Scientist: What is the target, and where does the binder sit?

Colleague: It is an IrrE N-terminal-like domain-containing protein from Candidatus Saccharibacteria. The site spans helices rich in charged residues, plus neighboring strand and loop segments. Structures and binding changes alike are computed, with no measurement to confirm them.

Scientist: The target sequence is MTSLIDRLRHDYPQFVFCPGQTAHWAPDGRTIYYDRDDLTTLHELGHALLGHDTYRQDAELLQIERQAWLKAQQIAPHYGLSISDEVIEQALDSYRDWLHARSICPKCGQTGWQSRVDLTYTCPNCGSHWTANSAKRTTLRRYLVNRSKDQ

The starting 94-residue minibinder, our first parent sequence, is MSQLEYLLFLVEELEKAVEGKEIYKQFNAVLDLYFNIDPNEKVDAQIYKTFGELFEIRKKGLVKDEKAKKMLKKSVKKLKKLIKQAIKEKEARQ

Co-folded model of the target and the binder:
């Protein structure tokens, strides 16, 4: 039996496939880092095929990840695999948790949302502004900032 | 379709799904759209507060708890009314 990776290298010669400790798409080198999970590997191929690069707003990451899973779901039957809607929703839950935690106003606890312009969060209840640290896998920290929407 | 009209559509689909097996998927669709609301749209603060209720319901485990389903039904009805009013007010300004 030819491995999934061997088949993907044949079908998508435009990409480089490298083993990695974690699966990810690296657009600068057109490189798909794969792990032992075939579905995660197809997910990263989804990013590659959709041309995903960078994002600005945190909510864009959730959409980018959803799009990659939907593309992987479309491709999977060709390789004798299937990805259910439930698998996709469960995979997205950690991104939803991450996004929600970053959006909680540190002053009043109401859910805010992020500016498309300067990427700071704003609370619609109390008017506070804050930023959050970038790493998904580290302890969340939010930093109040001194600005108004008019500034 | 405007952003508020699309949100209303998703909220209505969630209302239909509350007693069915698509409740999880439809609930997530509503929550995911919230994070994509354009900040330049003036959206009623009560809509944002009602999303706060939805996030608390999500934390409790929607499928596992009949109390959470009951809370969801109430919050969805409130959200639907608030969105409809916001659409009317936006149309009146135009």
């Amino acid at each position: 039996m030819t491995s999934l990776i061997d088949r993907l290298r044949h079908d998508y010669p435009q990409f480089v496939f490298c083993p990695g400790q974690t699966a990810h798409w690296a657009p600068d080198g057109r490189t798909i880092y794969y792990d032992r999970d075939d579905l995660t590997t197809l997910h990263e191929l989804g990013h590659a095929l959709l041309g995903h690069d960078t994002y600005r707003q945190d909510a864009e990451l959730l959409q980018i990840e959803r799009q990659a899973w939907l593309k992987a779901q479309q491709i999977a039957p060709h390789y004798g695999l299937s990805i259910s809607d439930e698998v996709i929703e469960q995979a997205l839950d950690s991104y939803r948790d991450w996004l929600h935690a970053r959006s909680i106003c540190p002053k009043c606890g109401q859910t805010g949302w992020q500016s498309r312009v300067d990427l700071t969060y704003t609370c619609p209840n109390c008017g506070s502004h804050w930023t959050a640290n970038s790493a998904k896998r580290t302890t969340l920290r939010r930093y109040l900032v001194n600005r108004s929407k008019d500034q | 379709m405007s952003q508020l009209e699309y949100l209303l559509f998703l909220v209505e689909e969630l209302e239909k799904a509350v007693e069915g097996k698509e409740i999880y998927k439809q609930f997530n669709a509503v929550l995911d759209l919230y994070f994509n609301i354009d900040p330049n749209e003036k959206v009623d603060a009560q809509i944002y507060k009602t999303f706060g209720e939805l996030f608390e319901i999500r934390k409790k485990g929607l499928v596992k708890d009949e109390k959470a389903k009951k809370m969801l039904k109430k919050s969805v009805k409130k959200l639907k009314k608030l969105i409809k009013q916001a659409i009317k007010e936006k149309e009146a300004r135009q």

What happens with the binder swaps F35M/F55T, in helices 2 and 3?

Colleague: Predicted binding is much weaker. In the parent, F35 rests against target L99 and H100, and F55 against target H100 and T111. The variant has no reliable pose. The rings may cover this patch better than flexible methionine and small threonine, but neither swap is isolated.

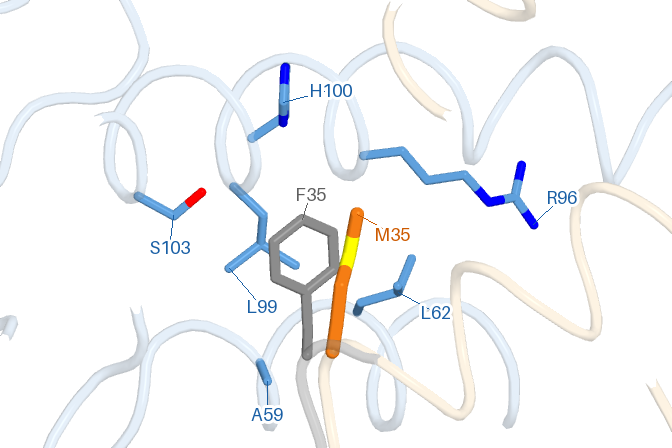
F35M near target L62, L99 and H100, with the old side chain gray, the new one orange and target residues blue. Throughout, dashed lines are the polar contacts of just the one model drawn; the text follows the consensus of the predictions, so the two can differ.

Scientist: And D32S/F35M, both in helix 2?

Colleague: Predicted binding is again greatly reduced. Binder D32 forms salt bridges with target R66 and R96 and touches L62. Neutral serine cannot make those bridges, though with F35 also changed and the placement uncertain, the cause stays open.

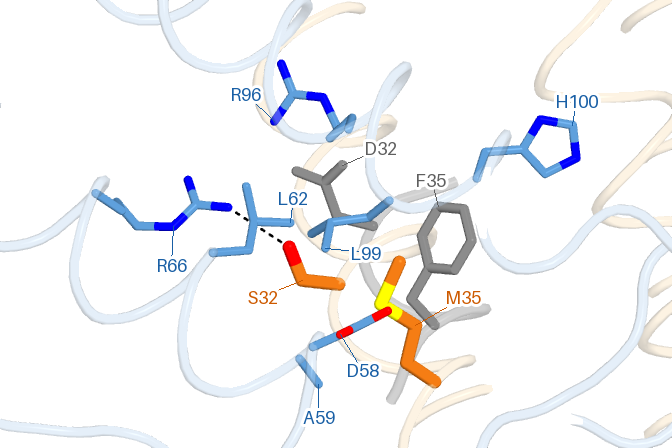
D32S/F35M near target L62, R66, R96, L99 and H100.

Scientist: What about F55A/R58F in helix 3?

Colleague: It is far inferior by the score, with no dependable pose. Binder R58 pairs with target D93 and D97 and leans on R96. Phenylalanine removes that positive charge while alanine removes the ring at 55; either could matter.

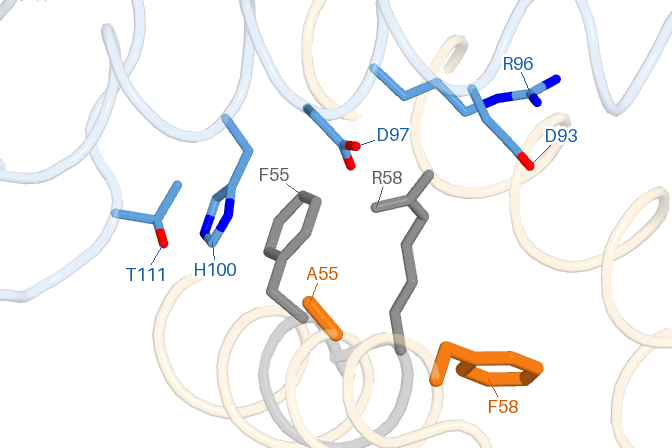
F55A/R58F laid onto the parent's pose, near target D93, D97, H100 and T111.

Scientist: And R58Q alone?

Colleague: Predicted binding is essentially unchanged, so the parent sequence stays. The salt bridges go, but glutamine hydrogen-bonds to the side chain and backbone of target D93. Binder Y24, Y34 and A45 gain hydrogen bonds to target Q90, S103 and Q110, respectively, which may compensate.

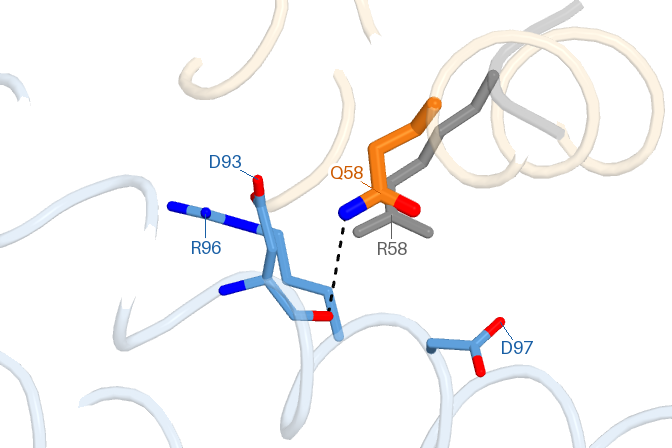
R58Q beside target D93, R96 and D97.

Scientist: How does D32E/I37V fare?

Colleague: Predicted binding is much weaker, and the variant cannot be placed reliably. Glutamate keeps the charge but adds length, perhaps fitting target R66 and R96 poorly. Binder I37, in the loop after helix 2, only grazes target R116, though its swap could contribute.

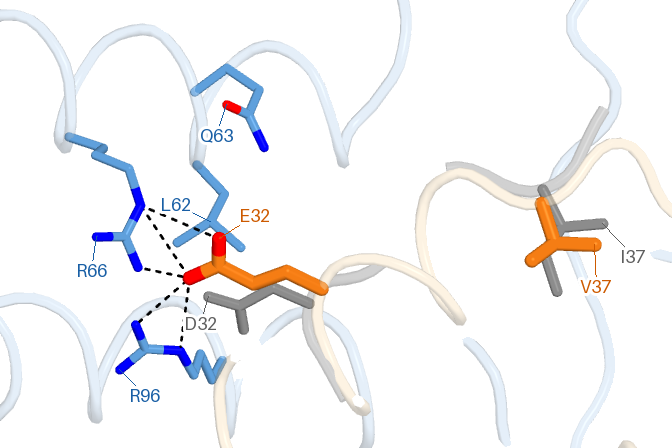
D32E/I37V with target L62, Q63, R66 and R96.

Scientist: What does Q85K do, in binder helix 4?

Colleague: It improves predicted binding and joins the parent sequence. The swap adds positive charge, but neither side chain consistently touches the target, so contacts do not explain the gain.

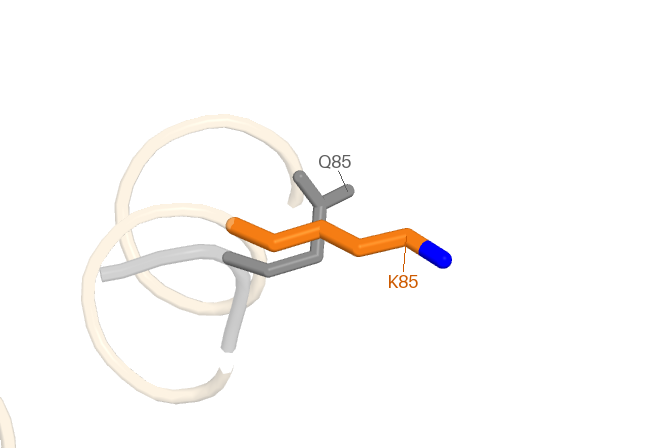
Q85K, with no target residue near enough to draw.

Scientist: And Y34K/V63N, in helix 2 and a loop?

Colleague: Predicted binding is stronger, and both swaps carry forward. Binder Y34 lies against target T111 and bonds to its backbone; K34 instead hydrogen-bonds to target S103 and the G112 backbone. A flexible donor may suit these polar groups. Position 63 makes no lasting contact either way, but the credit cannot be divided.

The pose also shifts: binder F35 reaches target L62, binder A45 meets target P124, and binder E56 bonds to target H100, while binder F55 leaves target T111.

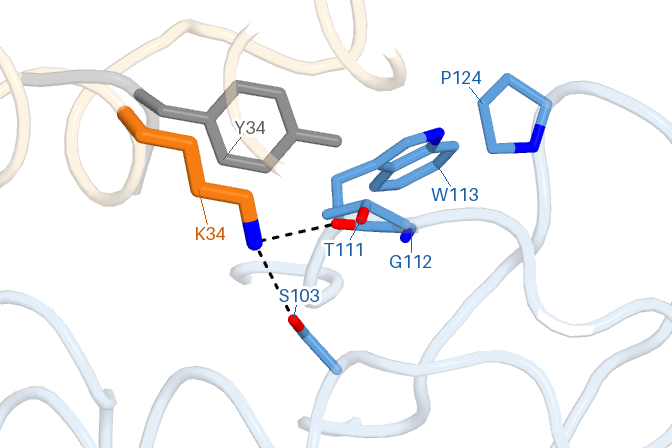
Y34K near target S103, T111 and G112.

Scientist: What about I37Y/G52Q?

Colleague: Predicted binding is sharply reduced. Binder I37 brushes target R116, and G52, in helix 3, brushes target H100 and T111. Larger side chains might crowd the interface, but there is no trustworthy pose to show it.

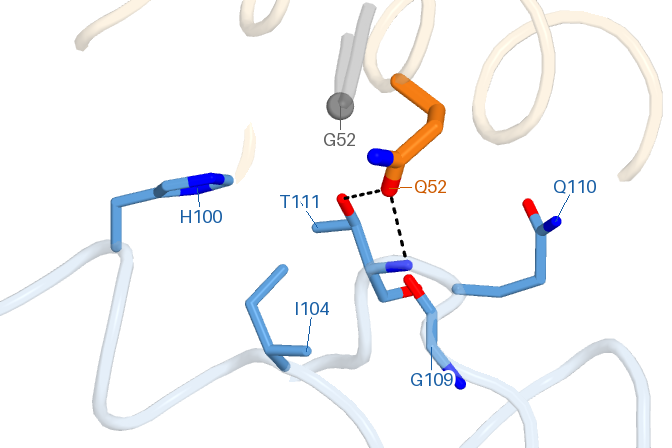
G52Q near target H100, Q110 and T111.

Scientist: And Y48F/R58Q, both in helix 3?

Colleague: This variant is far inferior by the score, and its placement is uncertain. Binder Y48, which sits against target W113 and P124, loses its hydroxyl, and position 58 loses the charge pairing it with target D93 and D97. R58Q is tolerated in the starting design, but the parent now differs, so Y48F cannot take the blame alone.

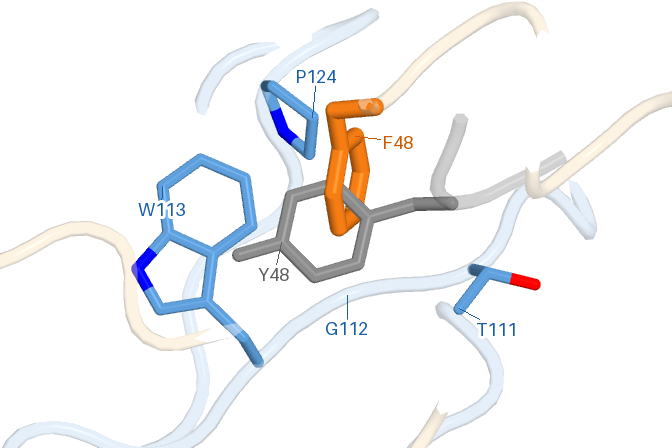
Y48F near target W113 and P124.

Scientist: How about I37L/R58K?

Colleague: Predicted binding is improved, making this the parent sequence. Leucine grazes target R116 as isoleucine does, and lysine keeps the bridges to target D93 and D97. Binder K34 trades its bond to target G112 for one to H100, which binder E56 releases. With such similar contacts at the swapped positions, the source of the gain is unclear.

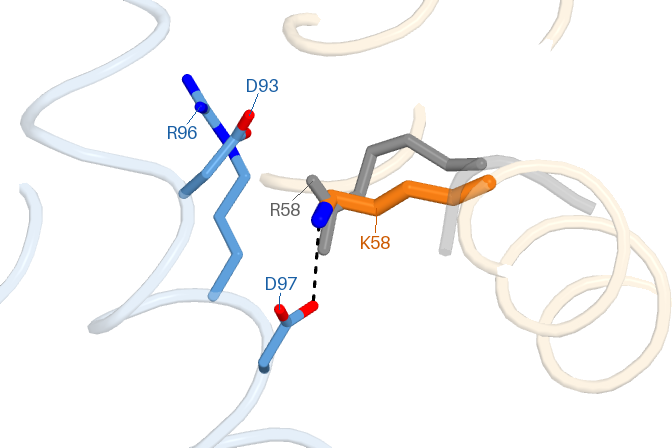
R58K beside target D93, R96 and D97.

Scientist: What comes of N36E/K78E, in helices 2 and 4?

Colleague: Predicted binding is weaker. The backbone of binder N36 hydrogen-bonds to target R116, whereas E36 holds no contact; position 78 has no stable partner in either form. The pose shifts, with binder K34 reaching target Q57 and R116, while binder N28 and D32 lose their packing against target R96. The added negative charge may favor that rearrangement.

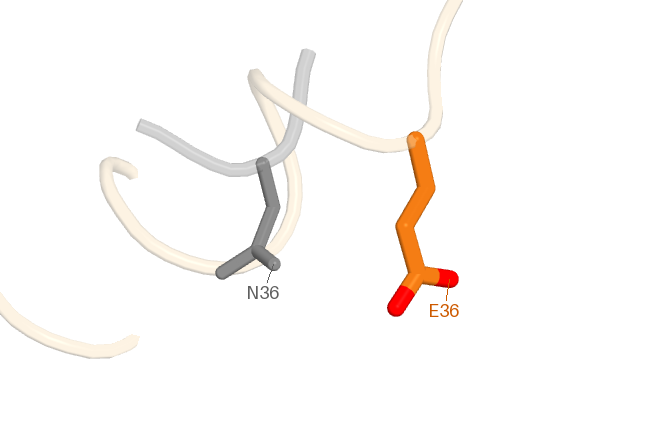
N36E, with the old binder laid onto the new pose and no target residue near enough to draw.

Scientist: And K58Q by itself?

Colleague: Predicted binding is greatly reduced. The bridges to target D93 and D97 vanish, and here glutamine finds no lasting partner. The binder shifts, and its K34 loses target H100 and S103, bonding to T111 instead. The charge seems to matter more here than in the starting design, where new hydrogen bonds may cover its loss.

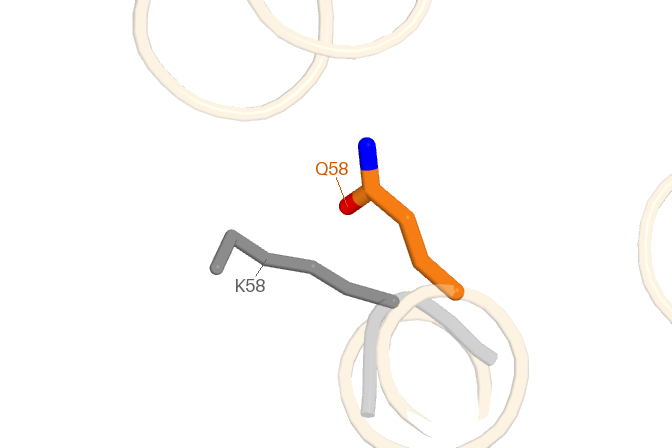
K58Q, with the old binder overlaid on the new pose and no target residue within drawing range.

Scientist: What about K25Y/L37D?

Colleague: Predicted binding is far weaker. Binder K25, in helix 2, forms a salt bridge with target D85. The variant adopts a different pose, with Y25 skimming target H100 and T111, and D37 lacking leucine's light touch on target R116. Losing the bridge may free the helix, though the loop's new charge could also matter.

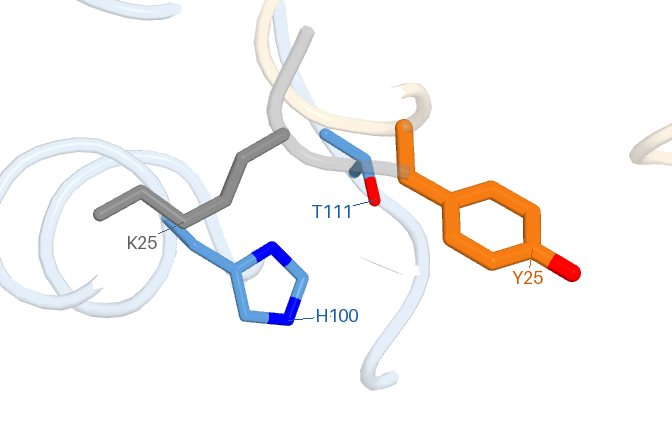
K25Y near target H100 and T111, with the old binder laid onto the new pose.

Scientist: And P39F/K49Q, in the loop and helix 3?

Colleague: Predicted binding is about the same, and neither swap is kept. Phenylalanine rests on target W113 just as proline does. Position 49 stays peripheral, brushing target Q110 and now N125 too.

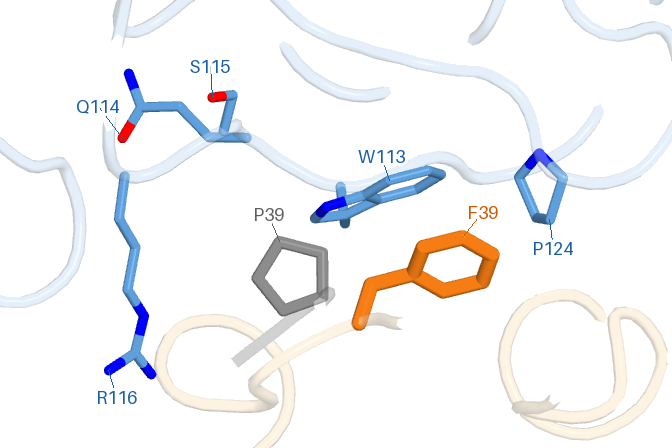
P39F near target W113, R116 and P124.

Scientist: How does D32E/Y48M do?

Colleague: It is far inferior by the score. Binder E32 keeps the bridges to target R66 and R96, but leaves target L62 and approaches the like-charged E89. Binder M48 retains target W113 and adds P124, while binder K25 loses target D85. Repulsion from the longer acid would fit both D32E variants, though neither isolates it.

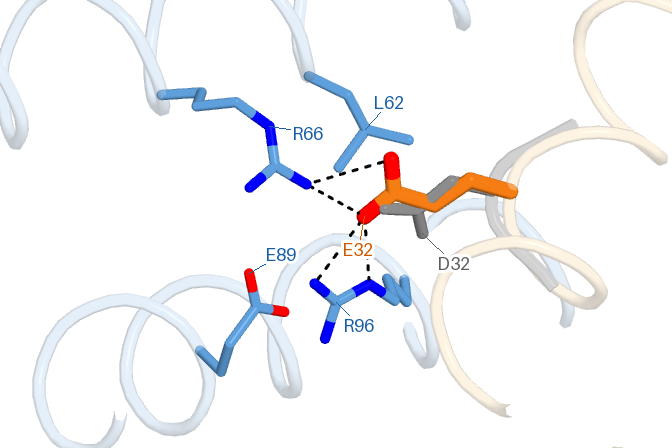
D32E among target L62, R66, E89 and R96.

Scientist: And D32I alone?

Colleague: Predicted binding is much weaker. Isoleucine still touches target L62 but cannot pair with target R66 and R96, suggesting that hydrophobic contact is no substitute for charge here.

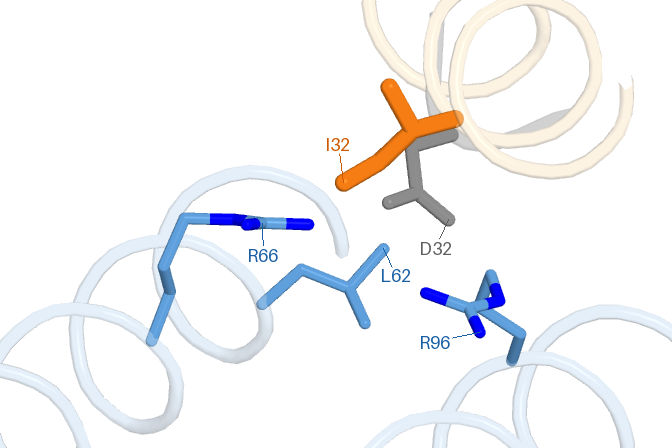
D32I beside target L62, R66 and R96.

Scientist: Which design is best overall?

Colleague: The one carrying Y34K/I37L/R58K/V63N/Q85K, with a confidently modelled interface and far stronger predicted binding than the start. Its sequence is MSQLEYLLFLVEELEKAVEGKEIYKQFNAVLDLKFNLDPNEKVDAQIYKTFGELFEIKKKGLNKDEKAKKMLKKSVKKLKKLIKKAIKEKEARQ

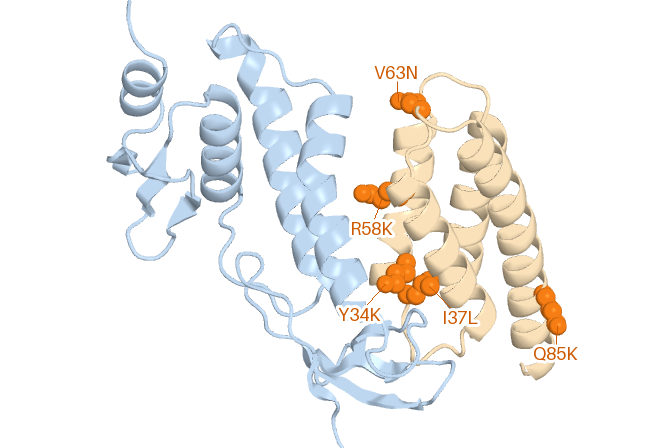
The final complex, with the target pale blue, the binder pale orange and side chains differing from the start as orange spheres.

Scientist: So what does this target want from a binder?

Colleague: The predictions favor matched charges on helices 2 and 3: a short acid at 32 for target R66 and R96, a positive residue at 58 for target D93 and D97, and probably lysine at 25 for target D85. They also favor keeping binder F35 and F55 around target H100, Y48 against target W113, and a donor such as K34 near target H100 and S103, though that evidence comes from paired swaps. Binder position 39 appears to accept proline or phenylalanine.

They disfavor neutralizing binder position 32 or, in the final design, 58. Less certainly, they argue against lengthening the acid at 32, adding bulk at 37 and 52, or placing acids at 36 and 37.